# Substitutions in a minibinder against a Listeria SseB family protein

The starting design was a 64-residue minibinder modelled against an SseB family protein from Listeria monocytogenes.

Target sequence: MNEQILLKNDDLLNIIKVLKTNYSKQVEEELYRQMQKSKLLLPAIIREENKISIVKIIDEKENEYLPVFTDWTNFQLYLDSTKESQPIVFTFNEYFNILVADLNLSGIVINPYSHNLVLSRENLNYLEKSQVNIQKGNKFL

Starting binder: MKKWRIIEVEFNVPGLQELLENDDGDDEELRRIFRKIVERLAKEGDPLAVVIVRRLFRRFISRR

Predicted complex (target, then binder):
């Protein structure tokens, strides 16, 4: 069975729902802790002639974000607008390293076609602090 | 209704086609091909492509 289809993030989704109905800093910190334990789906496109593409999404202000998805169902909402992408399961360190490596990214968006939770680099400062060891993993936002 | 504009960021990954064509190959051959891909990407200076390719390679290996 493909890990993409089996991926579940029920704890993360519950935290997202609480954040959207009743924001608090404590729930936001819980979100970041859960994200550190989570795998997410990212869209990638494998093309002919030795090419790979990743997808970014852009808001009205031209801010670029990395779209990430908690499960197959939420990824499929994205596919209804395009058919070429395949989901790749990334660990927290992997998708966070994309954000660190590409300074043009303003943040991530979790489930952009449903929950639409936008996390800017500033929102992710807690992740940087909680992951921080300057010597090894300090590049996380 | 909020709409996201979608863009694609494309990377050249020399050797990727060889990896895909050998998806039935033994693990030693796949690791050799993958190492050459990563070494070339590191030399050509695109660290974002390396992150993506490493994850794709794990996917090939875990198909067993």
């Amino acid at each position: 069975m493909n890990e993409q289809i089996l991926l579940k993030n029920d704890d993360l989704l519950n935290i997202i729902k609480v954040l959207k109905t009743n924001y608090s800093k404590q729930v936001e910190e819980e979100l970041y802790r859960q994200m550190q334990k989570s795998k997410l789906l990212l869209p990638a496109i494998i093309r002919e002639e030795n090419k790979i593409s990743i997808v970014k999404i852009i808001d009205e202000k031209e801010n670029e974000y990395l779209p990430v998805f908690t499960d197959w169902t939420n990824f499929q909402l994205y596919l209804d607008s395009t058919k070429e992408s395949q989901p790749i399961v990334f660990t927290f360190n992997e998708y966070f390293n994309i954000l660190v490596a590409d300074l043009n990214l303003s943040g991530i968006v979790i489930n952009p076609y449903s929950h639409n939770l936008v996390l800017s680099r500033e929102n992710l400062n807690y992740l940087e602090k909680s992951q921080v060891n300057i010597q090894k993993g300090n590049k996380f936002l | 209704m909020k709409k996201w504009r979608i863009i694609e960021v494309e990377f050249n990954v020399p050797g990727l086609q060889e990896l895909l064509e050998n998806d039935d190959g033994d693990d030693e051959e796949l690791r050799r091909i993958f190492r050459k891909i990563v070494e070339r990407l590191a030399k050509e200076g695109d660290p974002l492509a390396v992150v993506i390719v490493r994850r794709l390679f794990r996917r090939f290996i875990s198909r067993r």

The binder's first strand paired, backbone to backbone, with the target strand running from Ile52 to Ile58. Just before that strand, binder Trp4 sat among target Ile57, Tyr65, Val109 and Pro112. Just after it, a loop and the first helix met target Asn50 and Ile52. The binder's third helix lay across target Ile52, Ile54, Ile88, Phe90 and Ile98.

All structures and binding changes here came from prediction, with nothing measured in the lab. Each trial made substitutions in the current lead, the best binder up to that point, and was compared with it.

## Trial 1: isoleucine 6 to glutamate, phenylalanine 11 to isoleucine

Predicted affinity was about unchanged, and the starting design remained the current lead. On the binder's strand, Ile6 had only grazed the target, whereas Glu6 packed against target Tyr78, formed a salt bridge with Lys83 and hydrogen-bonded to Tyr113. Binder Ile11 kept the phenylalanine's contacts. Burying a charged group is costly, which may have offset the new bonds.

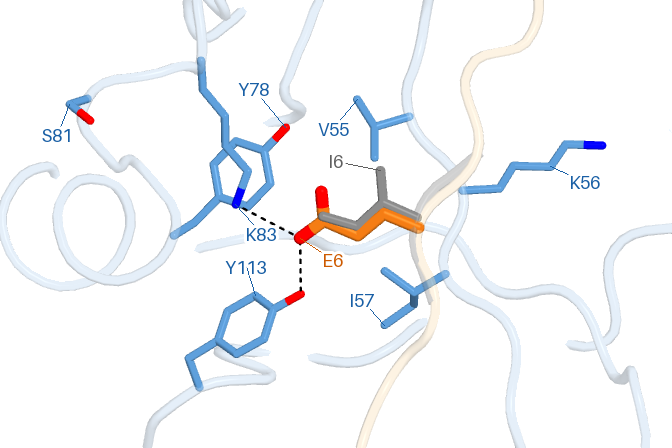
Isoleucine 6 to glutamate near target Tyr78, Lys83 and Tyr113, with the old side chain gray, the new one orange and target residues blue. Each close-up shows one of several predicted models, with close polar atoms joined by dashes; some don't hold up in repeat predictions, and the text doesn't count them.

## Trial 2: isoleucine 6 to tryptophan, arginine 59 to asparagine

This pair was predicted to stabilize the complex and became the current lead. Binder Trp6 packed against target Val55, Ile57, Pro67, Tyr78, Pro112 and Tyr113, a largely nonpolar pocket suited to a broad ring. On the third helix, Asn59 lost the arginine's hydrogen bond to target Gln86. Filling the pocket was the likelier source of the gain, though neither substitution was tested alone.

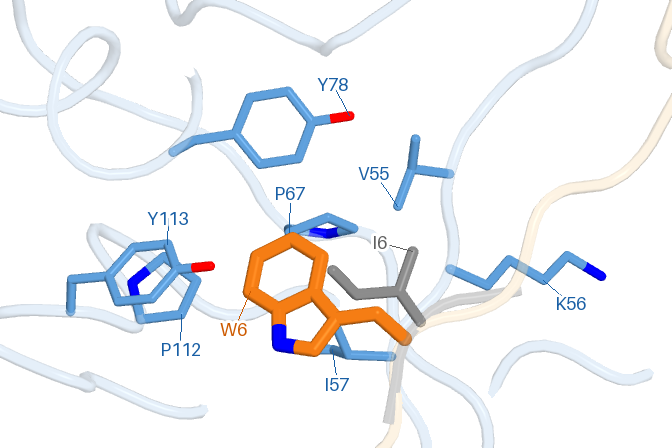
Isoleucine 6 to tryptophan among target Val55, Ile57, Pro67, Tyr78, Pro112 and Tyr113.

## Trial 3: phenylalanine 11 to tyrosine, leucine 56 to lysine

The variant scored far below the current lead and was dropped. Binder Tyr11 preserved the strand contacts. On the third helix, however, Leu56 had rested on target Ile52 and Ile88, and Lys56 gave up that packing and sat near the like-charged target Arg47. The binder shifted, plausibly because a charge did not suit this hydrophobic patch.

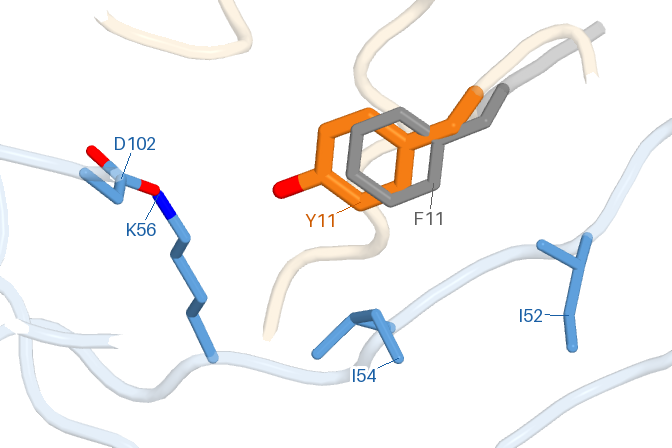
Phenylalanine 11 to tyrosine near target Ile52 and Ile54.

## Trial 4: arginine 5 to phenylalanine, glutamate 8 to aspartate

These strand substitutions scored level with the current lead and were not kept. Binder Phe5 retained backbone pairing and packing with target Ile58 but lost the salt bridge to Glu62. The shorter binder Asp8 lost hold of target Ile45 and Arg47, although binder Glu10 took over the Arg47 bridge. Neither original salt bridge appeared essential.

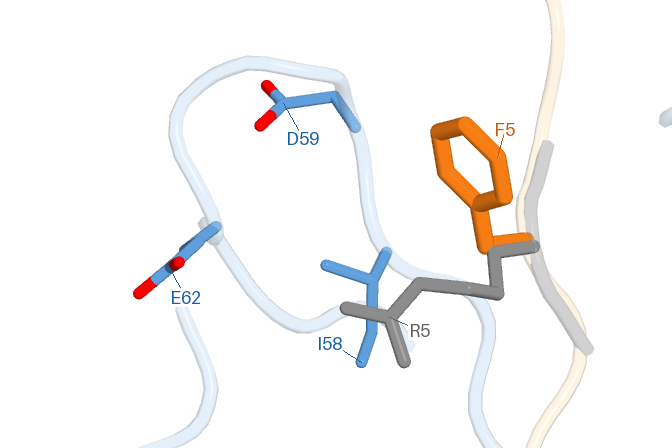
Arginine 5 to phenylalanine near target Ile58, Asp59 and Glu62.

## Trial 5: leucine 16 to asparagine, valine 51 to phenylalanine

Predicted affinity was lower, so the current lead stood. Binder Leu16, in the first helix, had packed on target Asn50 and Ile52, and binder Val51, in the third, on target Asn97 and Ile98. Neither replacement kept a lasting contact, and the binder moved. Lost hydrophobic cover at 16 or excess bulk at 51 could have been responsible.

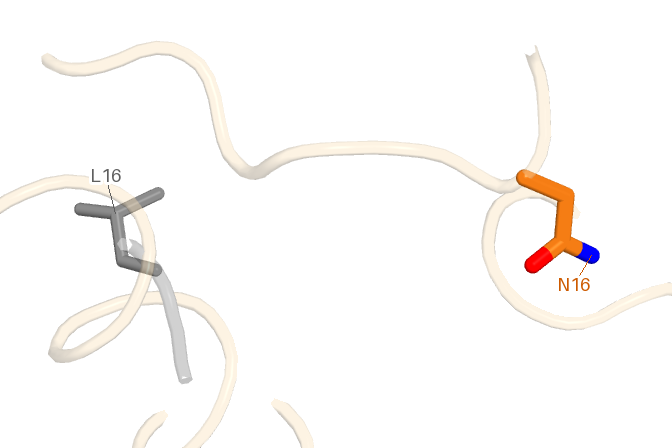
Leucine 16 to asparagine, with the old binder overlaid on the new pose and no target residue near enough to draw.

## Trial 6: leucine 16 to asparagine, leucine 48 to aspartate, valine 53 to phenylalanine, asparagine 59 to lysine

Together these were predicted to destabilize the complex greatly, and they were discarded. The binder shifted again, with Asn16, Phe53 and Lys59 making no steady contact. Leu48, in the third helix, had packed against target Ile98 and Asp102. An aspartate there would face a nonpolar side chain and a like charge, but its share of the loss could not be separated.

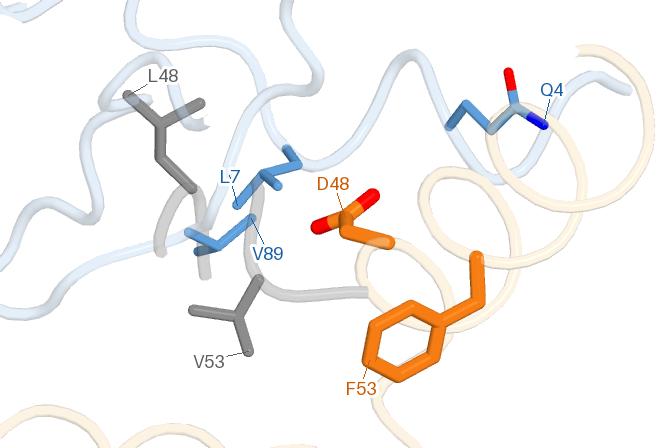
Leucine 48 to aspartate and valine 53 to phenylalanine near target Gln4, Leu7 and Val89, with the old binder overlaid on the new pose.

## Trial 7: proline 14 to arginine, leucine 20 to serine

The pair scored below the current lead and was set aside. Binder loop position 14 only brushed target Asn50 before and after, and Ser20, in the first helix, lost a faint contact with target Ile46. These contacts explained little. Proline's rigidity or leucine's bulk may have supported the binder's own shape.

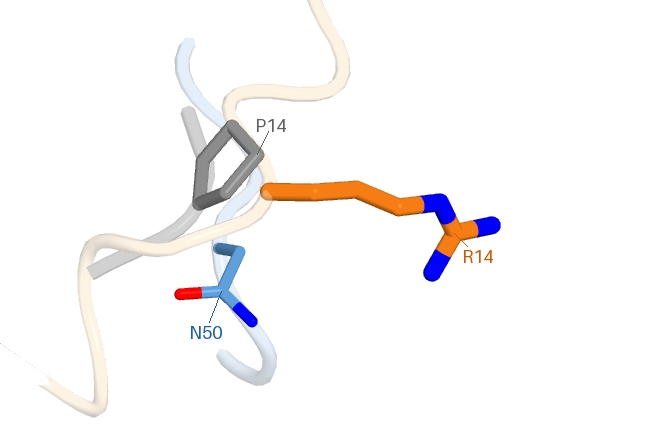
Proline 14 to arginine beside target Asn50.

## Trial 8: arginine 55 to methionine, asparagine 59 to methionine

Predicted affinity was higher, making this the current lead. On the third helix, Arg55 had formed a salt bridge with target Glu94 but lay near the positive Lys39. Met55 kept the packing on target Ile88 and Phe90 and added Ile98, while Met59 settled onto Ile88. Binder Arg58 took over a hydrogen bond to the target's Val89 backbone. Flexible, nonpolar side chains seemed to suit this hydrophobic surface.

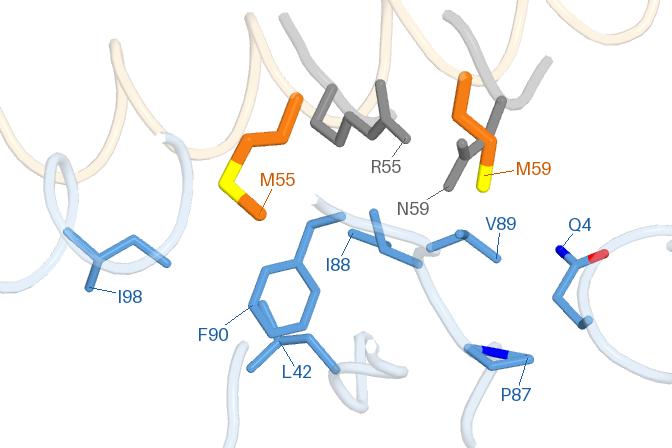
Arginine 55 and asparagine 59 to methionine near target Ile88, Val89, Phe90 and Ile98.

## Trial 9: valine 13 to aspartate, leucine 56 to methionine, methionine 59 to glycine, arginine 63 to methionine

This set scored far below the current lead and was not carried forward. In the binder's loop, Asp13 kept backbone pairing with target Asn50 but lost the valine's packing on Ile52. On the third helix, Gly59 lost target Ile88, Met56 gained contacts and position 63 stayed peripheral. The lost packing at 13 or 59 was a plausible cause.

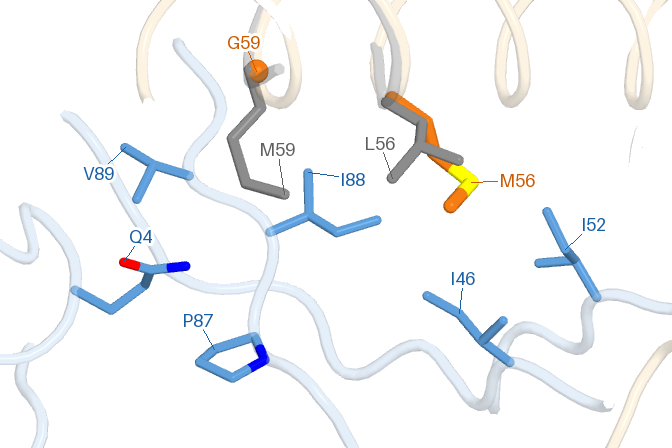
Leucine 56 to methionine and methionine 59 to glycine near target Ile46, Ile52 and Ile88.

## Trial 10: glutamate 10 to threonine, phenylalanine 11 to histidine

Predicted affinity held steady, leaving the current lead in place. Binder Thr10 still packed on target Lys51 and added a hydrogen bond to Ser53. Binder His11 lost packing on target Ile54 but stayed paired with Ile52. Backbone pairing seemed to matter more here than side chain identity.

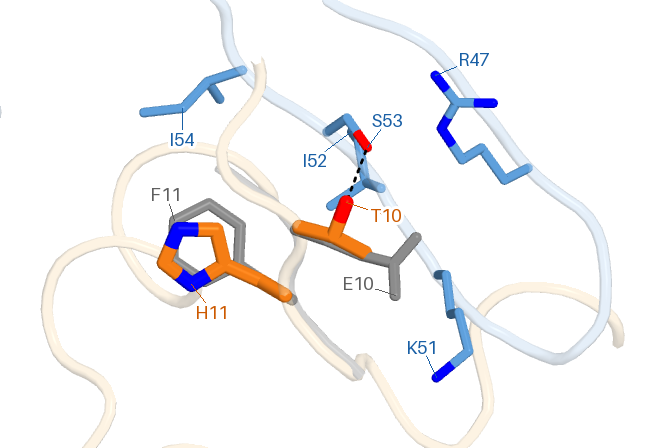
Glutamate 10 to threonine and phenylalanine 11 to histidine along target Lys51, Ile52, Ser53 and Ile54.

## Trial 11: isoleucine 7 to glutamine, arginine 63 to isoleucine

The variant scored about the same and was not adopted. On the strand, Gln7 lost side chain packing on target Lys56 but kept the backbone bond to it and the contact with Ile58. Position 63, near the binder's end, had little contact to lose.

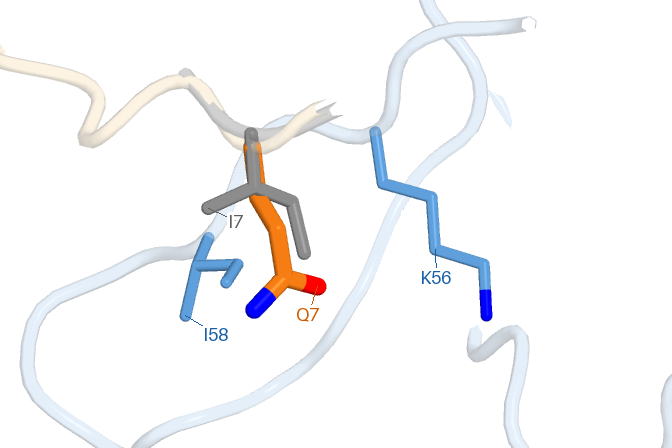
Isoleucine 7 to glutamine beside target Lys56 and Ile58.

## Trial 12: glutamate 8 to glycine, valine 51 to glutamine

No clear change in stability was predicted, and the current lead stayed. Binder Gly8 lost target Ile45 and Arg47, with binder Glu10 again picking up the salt bridge. Binder Gln51 packed on target Asn97 and Ile98 as valine had, suggesting that this helix position could accept some polarity.

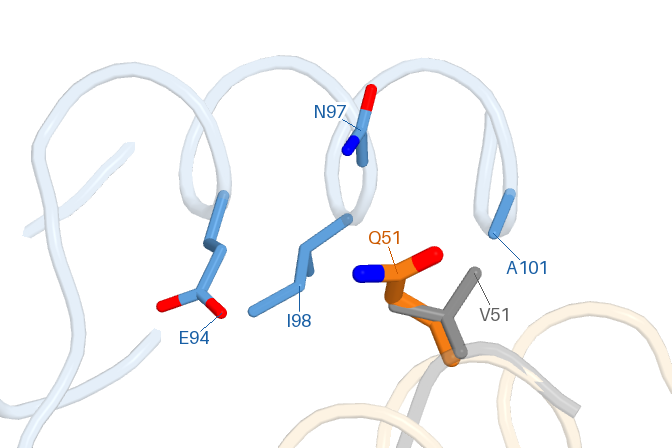
Valine 51 to glutamine near target Asn97 and Ile98.

## Trial 13: glutamate 8 to arginine, leucine 48 to valine

This pair also scored level with the current lead and was not kept. Binder Arg8 traded the salt bridge with target Arg47 for one with Glu84, so either charge could find a partner here. Binder Val48 preserved the leucine's packing on target Ala101 and Asp102.

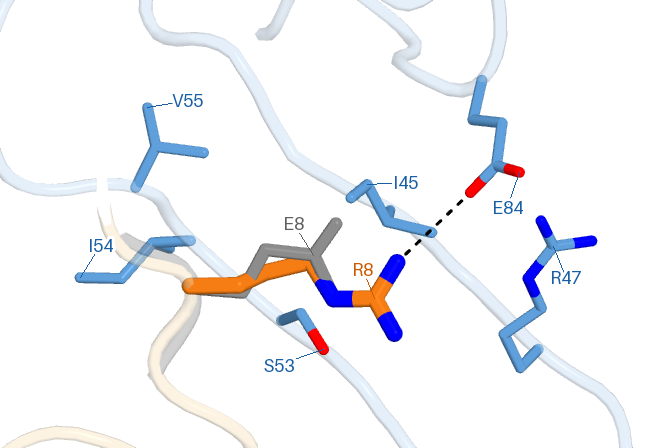
Glutamate 8 to arginine near target Ile45, Arg47, Ser53 and Glu84.

## Trial 14: valine 9 to alanine, arginine 54 to glutamine

Predicted affinity barely moved, and the current lead was retained. On the strand, Ala9 kept the valine's contacts with target Ile54 and Lys56. On the third helix, Gln54 reached target Phe90, Glu94 and Asn97, where arginine had made no steady contact. Neighbouring binder residues 51 and 52 lost packing, perhaps cancelling any benefit.

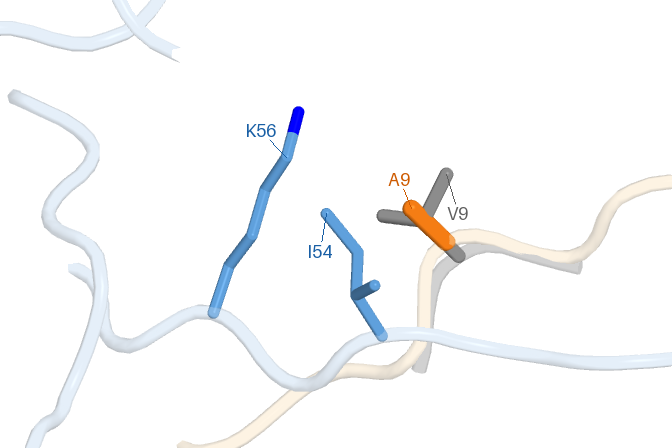
Valine 9 to alanine beside target Ile54 and Lys56.

## Trial 15: valine 13 to asparagine, arginine 54 to glutamine

Predicted affinity was far lower, and the pair was dropped. Binder Asn13 still touched target Asn50 and Ile52, and Gln54 this time made no steady contact, so contacts alone did not explain the loss. Since Gln54 had been tolerated in trial 14, the likelier cause was a polar amide replacing valine against target Ile52.

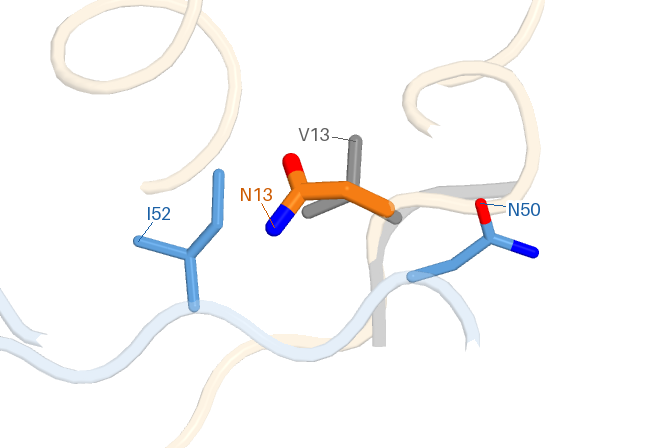
Valine 13 to asparagine beside target Asn50 and Ile52.

## Trial 16: lysine 2 to glutamine, isoleucine 7 to arginine, valine 13 to histidine, valine 51 to asparagine

These substitutions were predicted to destabilize the complex strongly and were discarded. Binder position 2 stayed peripheral, Arg7 gained a salt bridge with target Glu64, and Asn51 exchanged target Asn97 and Ile98 for Phe90. Binder His13 lost its contacts, and residues 16 and 17 lost their backbone bonds to target Asn50. This again suggested, without isolating it, that Val13 anchored the loop.

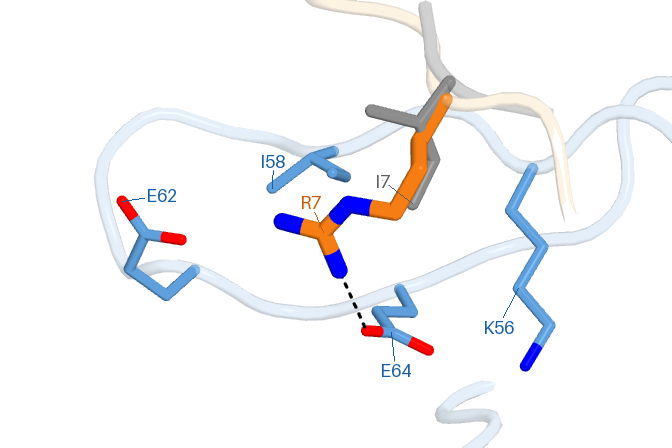
Isoleucine 7 to arginine near target Lys56, Ile58 and Glu64.

## Trial 17: glutamate 8 to arginine, glutamine 17 to lysine, valine 53 to leucine, leucine 56 to valine

The combination scored above the current lead and replaced it. Binder Arg8 packed on target Ile45 and hydrogen-bonded to Ser53, while Lys17, in the first helix, kept the backbone bond to target Asn50. On the third helix, Leu53 grazed target Ile52, and Val56 added Ile46 to its Ile52 contact. No substitution could be credited alone, and Arg8 had brought no gain in trial 13.

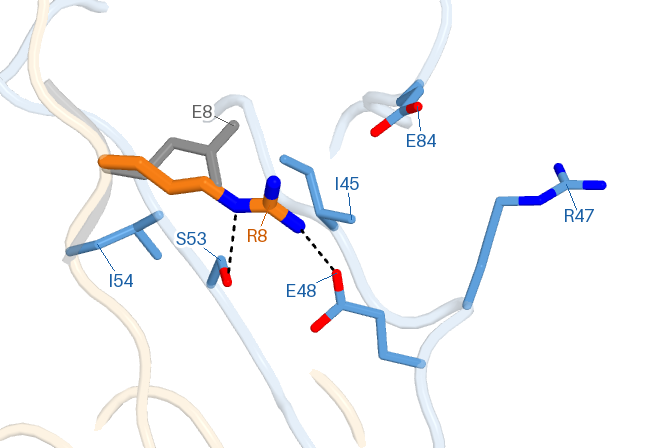
Glutamate 8 to arginine near target Ile45, Arg47, Ser53 and Glu84.

## Trial 18: valine 51 to isoleucine, isoleucine 52 to leucine

Predicted affinity was higher, and this became the current lead. Binder Ile51 kept target Asn97 and Ile98 with a slightly larger side chain. Binder Leu52 stayed on target Ile54 and moved from Ile98 to Ile52. Some nearby packing was lost, so the gain may have come from a better fit between nonpolar surfaces.

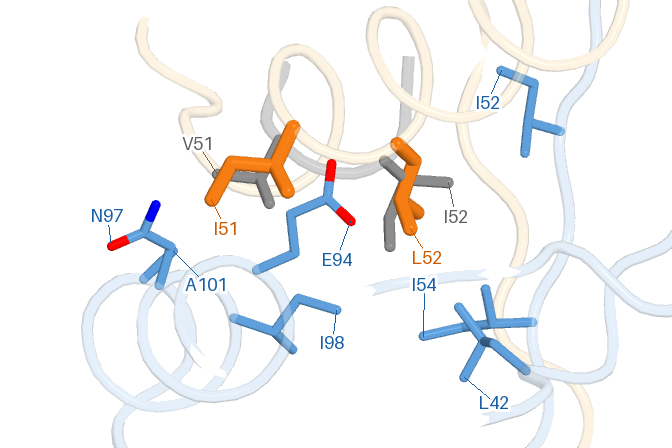
Valine 51 to isoleucine and isoleucine 52 to leucine near target Ile52, Ile54, Asn97 and Ile98.

## Trial 19: tryptophan 4 to tyrosine, methionine 55 to glycine

The variant scored about level with the current lead and was not kept. Binder Tyr4 retained packing on target Ile57 and Val109 and the hydrogen bond to Asn116, despite reaching fewer neighbours. Binder Gly55 lost packing on target Leu42, Ile88 and Phe90. Binder Ile51 and Leu52 now reached Phe90, possibly compensating.

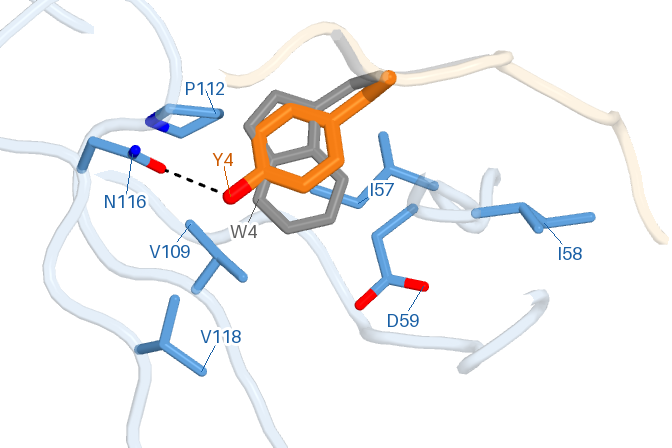
Tryptophan 4 to tyrosine among target Ile57, Val109, Pro112 and Asn116.

## The final design

The best design came from trial 18 and carried the substitutions accumulated in trials 2, 8, 17 and 18. It scored far above the start, with a confidently predicted interface.

Final binder: MKKWRWIRVEFNVPGLKELLENDDGDDEELRRIFRKIVERLAKEGDPLAVILLRMVFRMFISRR

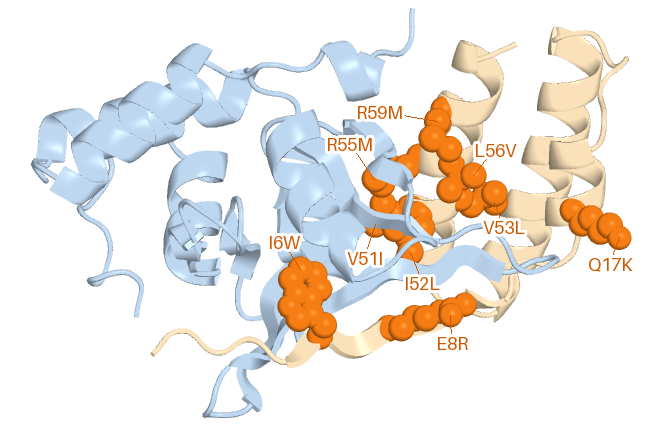
The final complex, with the target pale blue, the binder pale orange and side chains that differ from the start as orange spheres.

## What the target wanted from a binder

The predictions favored a strand paired along target Ile52 to Ile58, with aromatic anchors at one end: tryptophan or tyrosine at binder position 4, and tryptophan at 6 in the pocket by target Tyr78 and Tyr113. Strand positions 5 and 7 to 11 tolerated varied side chains, and individual salt bridges appeared dispensable.

At the other end, the models favored binder Val13 and Leu16 against target Asn50 and Ile52. Every variant with a polar residue at either position scored lower, as did the one lacking both Pro14 and Leu20, though other substitutions always came with them.

On the third helix, the predictions favored aliphatic side chains at binder positions 48, 51, 52 and 56, with methionine at 55 and 59, covering the hydrophobic surface around target Ile52, Ile54, Ile88, Phe90 and Ile98. Glutamine at 51 and glycine at 55 were tolerated. Charge at 48 or 56 and a bulky ring at 51 each accompanied a shifted binder and lower predicted affinity, and looked best avoided.